Interviewer: The starting design is an antibody Fv against an alphaproteobacterial ribosome-associated heat shock protein implicated in recycling the 50S subunit.

Target: MTNGRPDGTGEAPRETIRLDKWLFQARFLKSRGLAADLIGEGKVRVNGQPTDKPARAVGPGDVLTFALHGRVRVVRILDVGERRGPAPEAQALYEDLAPQAPQPSSDSAPPPLE

Starting design: VH: QVQLQESGPGLVKPSETLSLTCTVSGFSVSDDDWHWVRQAPGKGLEWLGVIDYGGDPYYNTPFTSRLTISVDTSKNQFSLKLSSVTAADTAVYYCARANHSGLDHWGQGTLVTVSS VL: EIVLTQSPDFQSVTPKEKVTITCRASQSIRRYLHWYQQKPDQSPKLLIKHASRLASGIPSRFSGSGSGTDFTLTINSLEAEDAATYYCQQFYKLPWTFGQGTKLEIK

Folding the sequences together gives this model.
């Protein structure tokens, strides 16, 4: 079996990071340990699939679904990040898909999940 | 629909405090980061600062001693106060929402002139 | 602070031509760059996100590229409605900063 190991050239446009580290960097959880606990309880989905592996690789384009503080969060990862920075920097790491803020009838009807 | 609307006096005397309010509709101020940006006549955009969804403000370096950004969740508003103004503070002031990947909603802007 | 320098300051172009505007950062900002379009007497409008992603509702003739310190906004087949001032903006580290702007006029 040939292995397409990335060599860091730029032929691999998508970086990945551990799911627990990403949740910490994006400031959804205050520590990696708390992030690992949430994941281990089976409360996080990656692209619709539940996972209990804190080390699950995630990266740009992946959609995460999880509940925090009584609110369901659905986010698309935009970048893996470099650090846990202040909140405005952390919020640049993702797009929030769940805040379907009252977008009146001018929005498309929500698509059914199929 | 999300709308932002700036309001406040269009004329402010030198050395006084410029005070603006942004009224947000269609969205809760508790959920996103809220920015102030200004543009002097004929000039480019200048980022002033932000108040994040946790209520923490961050200011551009030249304004740290003069600028206050605050939020009033009960009125769904956020505000700017800029003290000790001079003619150099004459500009169109915009409020804007950051949607995780950019300033994707802007108010229409309000001109504030600093003149005696 | 991170300084963004755009080039050119002004450009007068013919409809249907390809237009290229550059933005250079004083240090690497990876891909943490947005582009905005501002038409006369209007608020800025988000155009390109994260160096290369089109914002909602933006025509496909607009594209962005680059990473690190050098970024490009391209308009393929310019239309008259594209006459505007274009700004790059970094969101890598606070304070956020804008480039000085590039004004695009149609001949």
């Amino acid at each position: 079996m040939t292995n397409g190991r990335p060599d860091g050239t730029g032929e691999a446009p998508r970086e990945t990071i551990r799911l627990d580290k990403w949740l910490f960097q994006a400031r959804f959880l205050k520590s990696r340990g708390l992030a690992a606990d949430l994941i281990g309880e089976g409360k996080v989905r990656v692209n619709g699939q539940p996972t209990d592996k804190p080390a699950r690789a995630v990266g740009p384009g992946d959609v995460l679904t999880f509940a925090l503080h009584g609110r369901v969060r659905v986010v698309r990862i935009l970048d893996v990040g470099e650090r846990r920075g202040p909140a405005p920097e952390a919020q640049a790491l993702y797009e929030d898909l769940a805040p379907q803020a009252p977008q009146p009838s001018s929005d498309s009807a929500p698509p059914p999940l199929e | 629909q999300v709308q932002l609307q700036e309001s406040g006096p269009g004329l402010v005397k030198p050395s006084e405090t410029l005070s603006l309010t942004c009224t947000v509709s269609g969205f809760s101020v508790s959920d996103d980061d809220w920015h102030w940006v200004r543009q002097a006549p004929g000039k480019g955009l200048e980022w002033l600062g932000v108040i994040d969804y946790g209520g923490d403000p961050y200011y551009n370096t030249p304004f740290t001693s003069r600028l206050t950004i605050s939020v009033d969740t009960s009125k769904n508003q956020f505000s700017l106060k800029l003290s000790s103004v001079t003619a150099a503070d004459t500009a169109v002031y915009y409020c804007a929402r950051a949607n995780h990947s950019g300033l994707d909603h802007w108010g229409q802007g309000t001109l504030v002139t600093v003149s005696s | 602070e991170i300084v963004l320098t755009q080039s050119p300051d002004f450009q007068s172009v013919t409809p249907k031509e390809k237009v290229t505007i550059t933005c250079r950062a004083s240090q690497s900002i990876r891909r943490y760059l947005h582009w905005y379009q501002q038409k006369p007497d209007q608020s800025p409008k988000l155009l390109i996100k994260h160096a290369s992603r089109l914002a909602s509702g933006i025509p496909s003739r607009f594209s962005g590229s680059g990473s690190g310190t050098d970024f490009t906004l391209t308009i393929n087949s310019l239309e008259a409605e594209d006459a505007a001032t274009y700004y790059c903006q970094q969101f890598y580290k606070l304070p956020w900063t804008f480039g000085q702007g590039t004004k695009l006029e149609i001949k």

How does it sit, numbering each chain sequentially?

Designer: Every structure and outcome here is computed; none is measured. VH Asp52, Tyr53 and Tyr58, with VL Leu94, cover the target's Pro86, Ala87 and Pro88. VH His100 lies against target Gln91 and Tyr94 through Asp96. VL Arg30 forms salt bridges with target Glu15, Asp79 and Glu82, and VL Arg53 with target Glu95.

Interviewer: The first step is VL W96F. Would that variant lose grip?

Designer: No, its predicted grip tightens. Tryptophan only grazes target Pro88, whereas phenylalanine rests against both Pro88 and Glu89, so the smaller ring probably fits better. This becomes the working design.

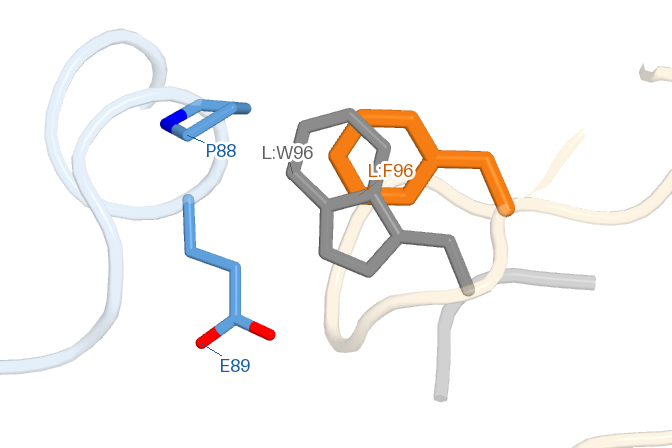
VL W96F near target Pro88 and Glu89, with the old side chain gray, the new one orange and target residues blue. These views use one predicted model apiece and draw its polar contacts as dashes; a bond that most other predictions lack is treated as absent in the text.

Interviewer: How do VL F91I and K93R together alter the interaction?

Designer: The modelled interaction is enhanced, and both are kept. Lysine skims target Glu89, while arginine forms a salt bridge with target Glu82, despite the target's positive Arg83 nearby. Isoleucine gives up most of phenylalanine's contact with target Ala92. The bridge may outweigh that loss, but this step cannot separate the changes.

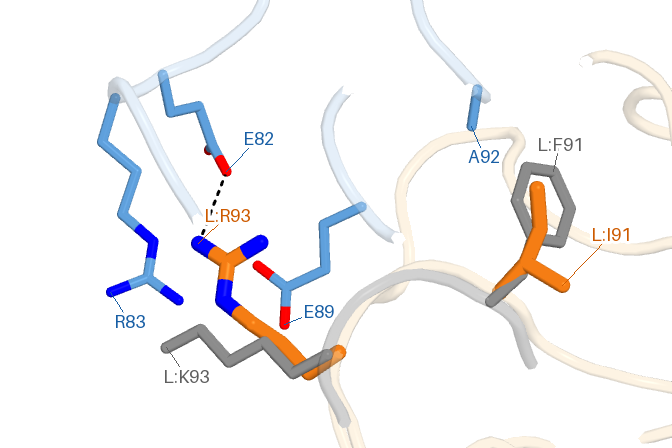
VL K93R and F91I with target Glu82, Arg83, Glu89 and Ala92.

Interviewer: Does VH D32Y raise, lower or preserve binding?

Designer: It raises predicted binding and carries forward. Aspartate has no lasting contact, but the longer tyrosine reaches a hydrogen bond with target Gln100. VH His100 also gains a bond to the backbone of target Asp96, so some benefit may be indirect.

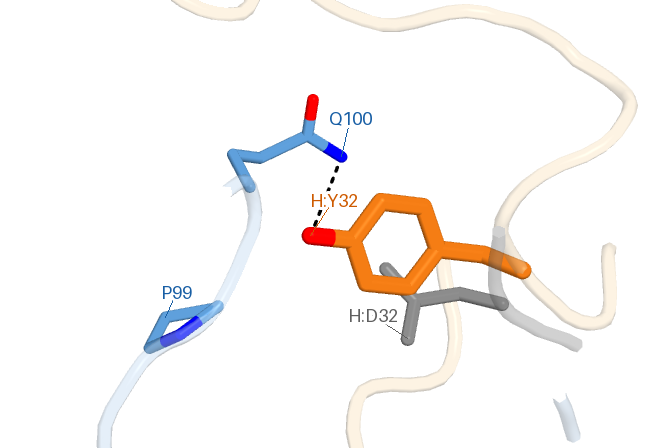
VH D32Y with target Pro99 and Gln100.

Interviewer: How would you characterise VH D31S with VL F96N?

Designer: Computed binding is about unchanged, so neither is adopted. Serine, like aspartate, just brushes target Gln100. Asparagine loses the ring's contacts with target Pro88 and Glu89, and VL Leu94 loses its backbone hydrogen bond to that glutamate. A new salt bridge from VL Arg93 to the same residue may compensate.

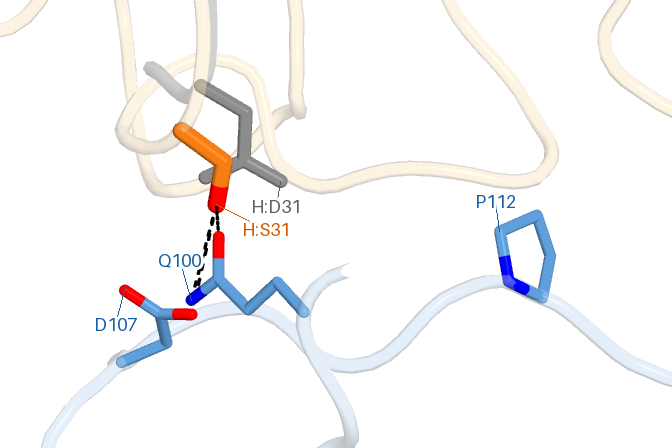
VH D31S with target Gln100, Asp107 and Pro112.

Interviewer: Is a variant with VH H100N and VL Y32L stronger than the working design?

Designer: No, it is predicted to be roughly equivalent, and is set aside. Asparagine retains histidine's bond to the target Tyr94 backbone and its contact with Glu95, but loses target Gln91 and Asp96. Leucine still meets target Asp79 and Ala92, without tyrosine's hydrogen bond. The pose shifts, possibly offsetting the losses: VH Ser101 bonds to the target Pro88 backbone, and VL Arg30 pairs with target Glu82.

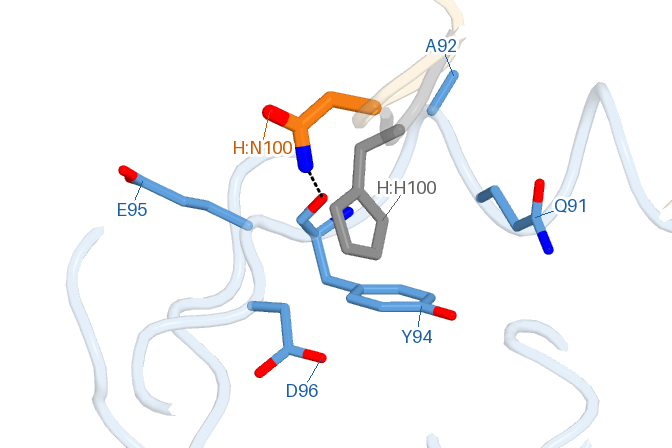
VH H100N with target Gln91, Ala92, Tyr94, Glu95 and Asp96.

Interviewer: Which direction does binding move with VH Y53L?

Designer: It stays essentially flat in the prediction, so tyrosine remains. Tyrosine leans on target Ala87, while leucine only grazes target Gln91. The ring's contact appears to contribute little.

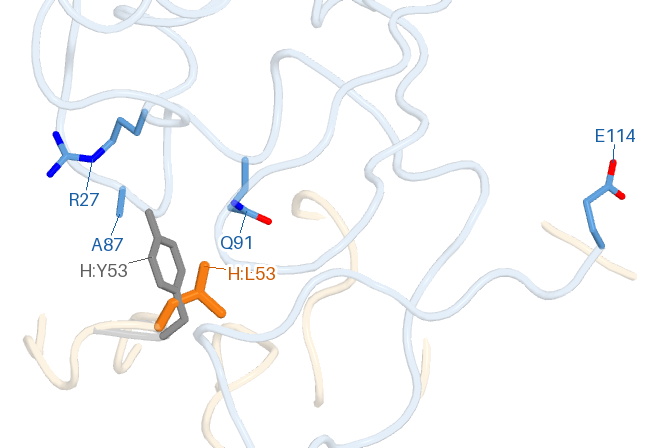
VH Y53L with target Arg27, Ala87, Gln91 and Glu114.

Interviewer: Would a VL R93G variant lose grip?

Designer: Yes, its grip is expected to loosen, so arginine stays. The bridge to target Glu82 and the contact with target Arg83 disappear, leaving a faint touch on Glu89, and the binder shifts. That suggests arginine's side chain matters, though glycine's flexibility could also unsettle the loop.

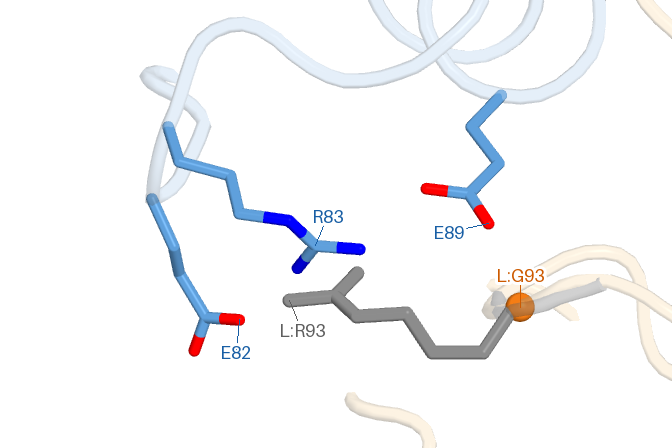
VL R93G with target Glu82, Arg83 and Glu89.

Interviewer: What do VH H100D and VL R53T do to the interaction?

Designer: The predicted interaction is diminished, and both are dropped. Aspartate loses histidine's hydrogen bonds to target Gln91, Tyr94 and Asp96 and puts negative charge beside target Glu95. Threonine removes the salt bridge to that same glutamate, and the pose moves. Charge mismatch is plausible, but either change could contribute.

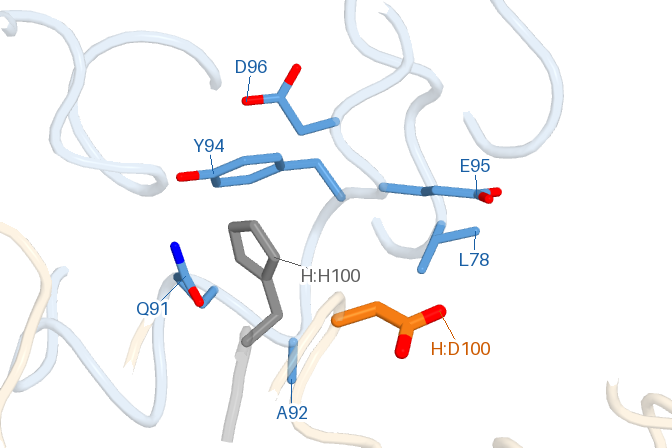
VH H100D with target Leu78, Gln91, Ala92, Tyr94, Glu95 and Asp96.

Interviewer: Does pairing VL I91L with L94F raise, lower or preserve binding?

Designer: It lowers modelled binding, so the working design stands. VL position 91 hardly reaches target Ala92 either way. Phenylalanine still covers target Pro86 and Pro88, but loses leucine's packing and backbone hydrogen bond with target Glu89. VH Val50 and His100 also lose contact with target Pro88 and Asp96, respectively. The ring may be too bulky, though it is not tested alone.

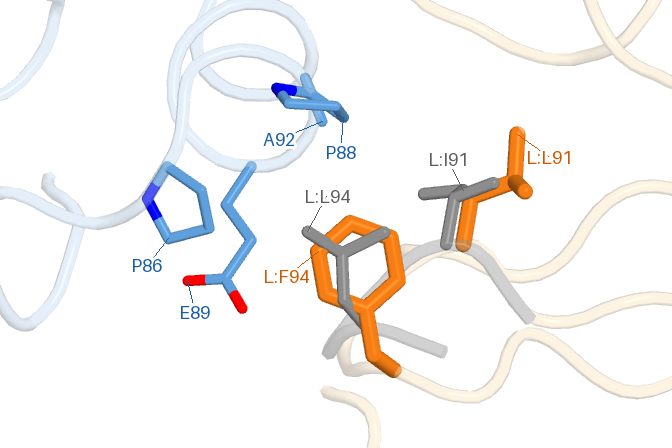
VL L94F and I91L with target Pro86, Pro88, Glu89 and Ala92.

Interviewer: What is the binding outcome of VH Y53T with VL I91V?

Designer: Improved binding is predicted, and both join the working design. Threonine gives up tyrosine's contact with target Ala87, and valine, like isoleucine, scarcely meets target Ala92. The gains lie elsewhere: VL Tyr32 settles against target Leu93, and VL His50 bonds to the target Leu78 backbone. Smaller side chains may let neighbours seat better, but neither change can take sole credit.

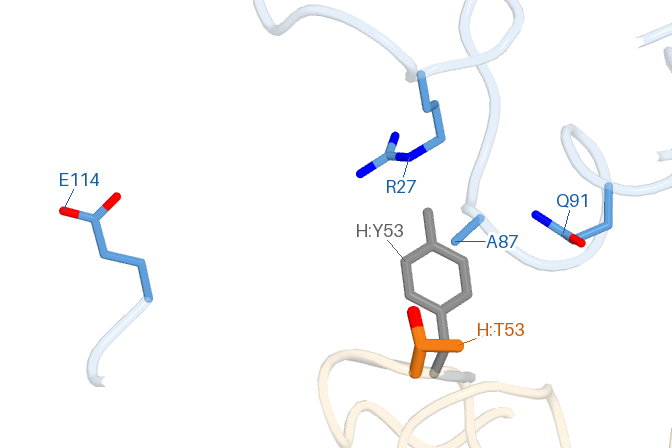
VH Y53T with target Arg27, Ala87, Gln91 and Glu114.

Interviewer: Is the VL L94G variant a stronger binder?

Designer: No, it is predicted to be far weaker, and leucine stays. Leucine spans target Pro86, Pro88 and Glu89, with its backbone bonded to the glutamate. Glycine keeps only a trace of contact with Glu89. Losing that nonpolar cover probably costs much more than a new bridge from VL Arg93 to target Glu89 returns.

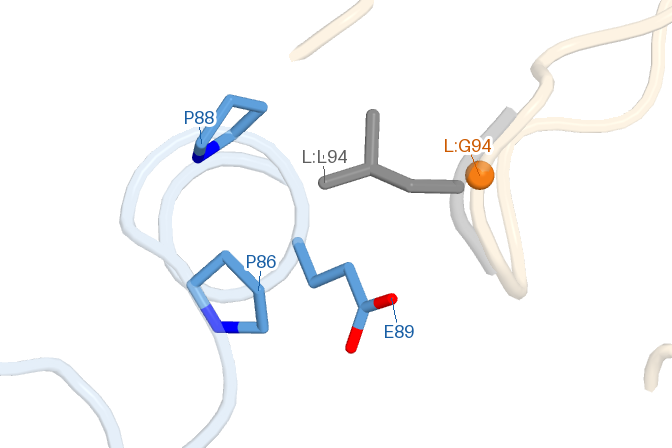
VL L94G with target Pro86, Pro88 and Glu89.

Interviewer: Which way does VH S28K move binding?

Designer: Hardly anywhere, as computed, so it is not kept. Both serine and lysine merely brush target Gln103, and the added charge finds no partner.

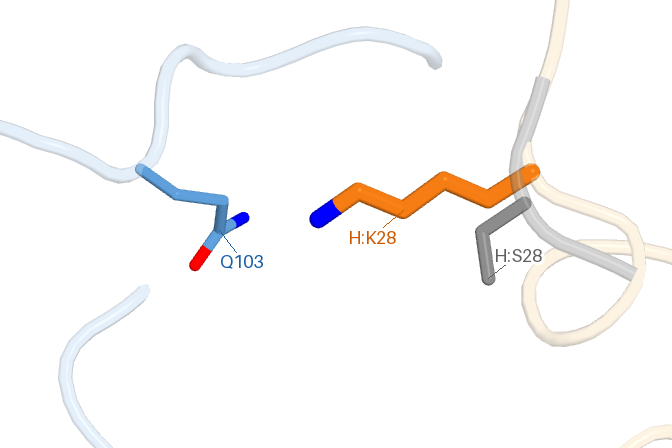
VH S28K with target Gln103.

Interviewer: Would VH H100D on its own loosen the grip?

Designer: Yes, the predicted grip loosens greatly, so histidine stays. Its hydrogen bonds to target Gln91, Tyr94 and Asp96 vanish, and aspartate again sits beside target Glu95. VL His50 also loses its bond to target Leu78. Since similarly sized but neutral asparagine is tolerated in an earlier pair, repulsion and the lack of a side-chain hydrogen bond donor are likely causes.

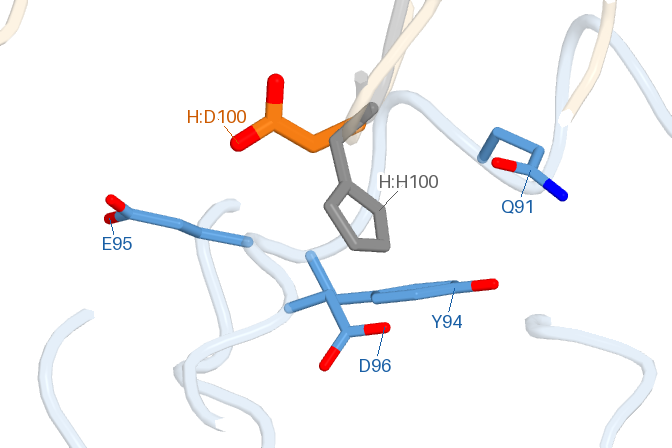
VH H100D with target Gln91, Tyr94, Glu95 and Asp96.

Interviewer: How do VL R30E and R53Y alter the interaction?

Designer: It is sharply diminished in the model, and neither is retained. Glutamate replaces salt bridges to target Glu15 and Asp79 with a negative charge near target Asp79 and Glu82. Tyrosine loses the bridge to target Glu95 and most of the contact with Leu78. Charge reversal against an acidic patch looks costly, although its share is not isolated.

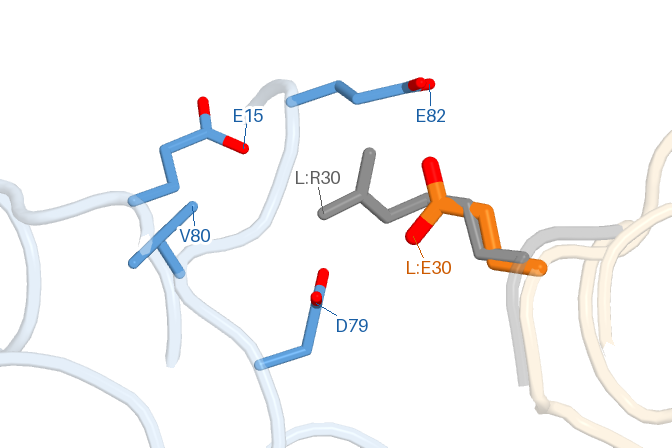
VL R30E with target Glu15, Asp79, Val80 and Glu82.

Interviewer: Do VH Y58F and VL R53V raise, lower or preserve binding?

Designer: They roughly preserve predicted binding, leaving the working design as it is. Phenylalanine covers target Pro86 and Pro88 as tyrosine does, so the hydroxyl seems dispensable. Valine loses arginine's contacts with target Glu95 and Leu78, but also removes a positive charge near target Arg76. Those effects may cancel.

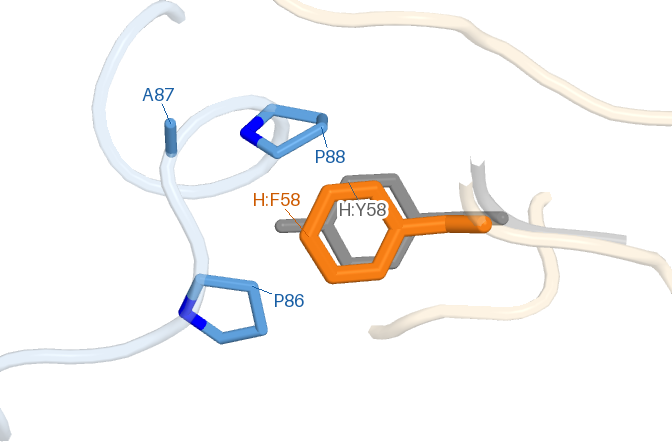
VH Y58F with target Pro86, Ala87 and Pro88.

Interviewer: How would you characterise VL V91A with Y92Q?

Designer: Severely impaired binding is predicted, so both are discarded. Alanine, like valine, makes little contact with target Ala92. Glutamine loses tyrosine's hydrogen bond and packing with target Glu82, while VL His50 and Arg53 lose contacts with target Leu78. The missing ring is the more visible loss, but shrinking valine may also matter.

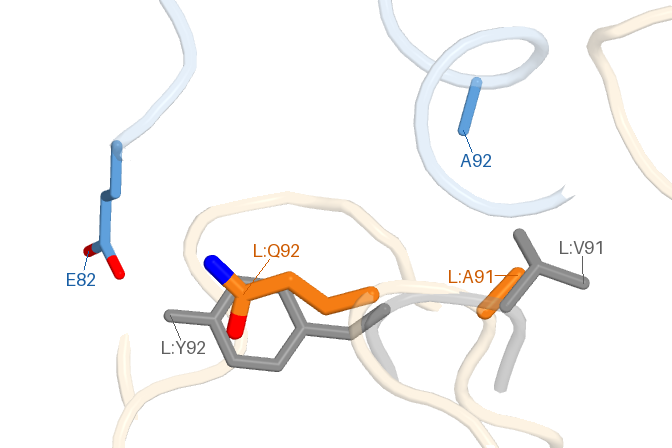
VL Y92Q and V91A with target Glu82 and Ala92.

Interviewer: Do VH Y58W and VL R30H make a stronger binder?

Designer: No, a weaker one by prediction, and neither carries forward. Tryptophan keeps tyrosine's contacts with target Pro86 and Pro88. Histidine, shorter than arginine and mostly neutral, rests on target Glu82 without the bridges to Glu15 and Asp79. Their loss is a likely explanation, though the larger ring cannot be excluded.

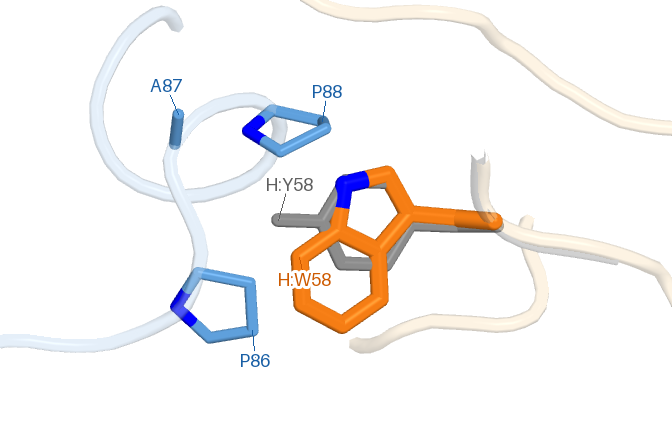
VH Y58W with target Pro86, Ala87 and Pro88.

Interviewer: Which design comes out best overall?

Designer: The one carrying VH D32Y and Y53T with VL F91V, K93R and W96F. It is predicted to bind far better than the start, with a confidently modelled interface.

Its sequence: VH: QVQLQESGPGLVKPSETLSLTCTVSGFSVSDYDWHWVRQAPGKGLEWLGVIDTGGDPYYNTPFTSRLTISVDTSKNQFSLKLSSVTAADTAVYYCARANHSGLDHWGQGTLVTVSS VL: EIVLTQSPDFQSVTPKEKVTITCRASQSIRRYLHWYQQKPDQSPKLLIKHASRLASGIPSRFSGSGSGTDFTLTINSLEAEDAATYYCQQVYRLPFTFGQGTKLEIK

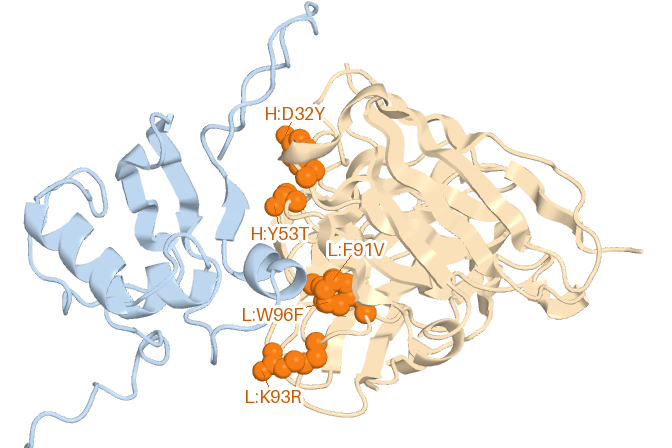
The whole final complex, with the target pale blue, the binder pale orange and side chains that differ from the start as orange spheres.

Interviewer: What does this target want from a binder?

Designer: The predictions favor positive charge and hydrogen bond donors facing its acidic surface: VL Arg30 at target Glu15 and Asp79, and VL Arg93 and Tyr92 at target Glu82. The bridge from VL Arg53 seems more expendable. At VH position 100, they favor a donor such as histidine that reaches the target backbone around Tyr94.

Over target Pro86 and Pro88, they favor well-sized nonpolar side chains: leucine at VL 94, an aromatic ring at VH 58, and phenylalanine over tryptophan at VL 96. Tyrosine at VH 32 helps, as does the combination of VH Thr53 and VL Val91.

They argue against aspartate at VH 100 and glycine at VL 93 or 94. Less directly, from paired changes, they also discourage replacing VL Arg30 or Tyr92, or enlarging VL Leu94.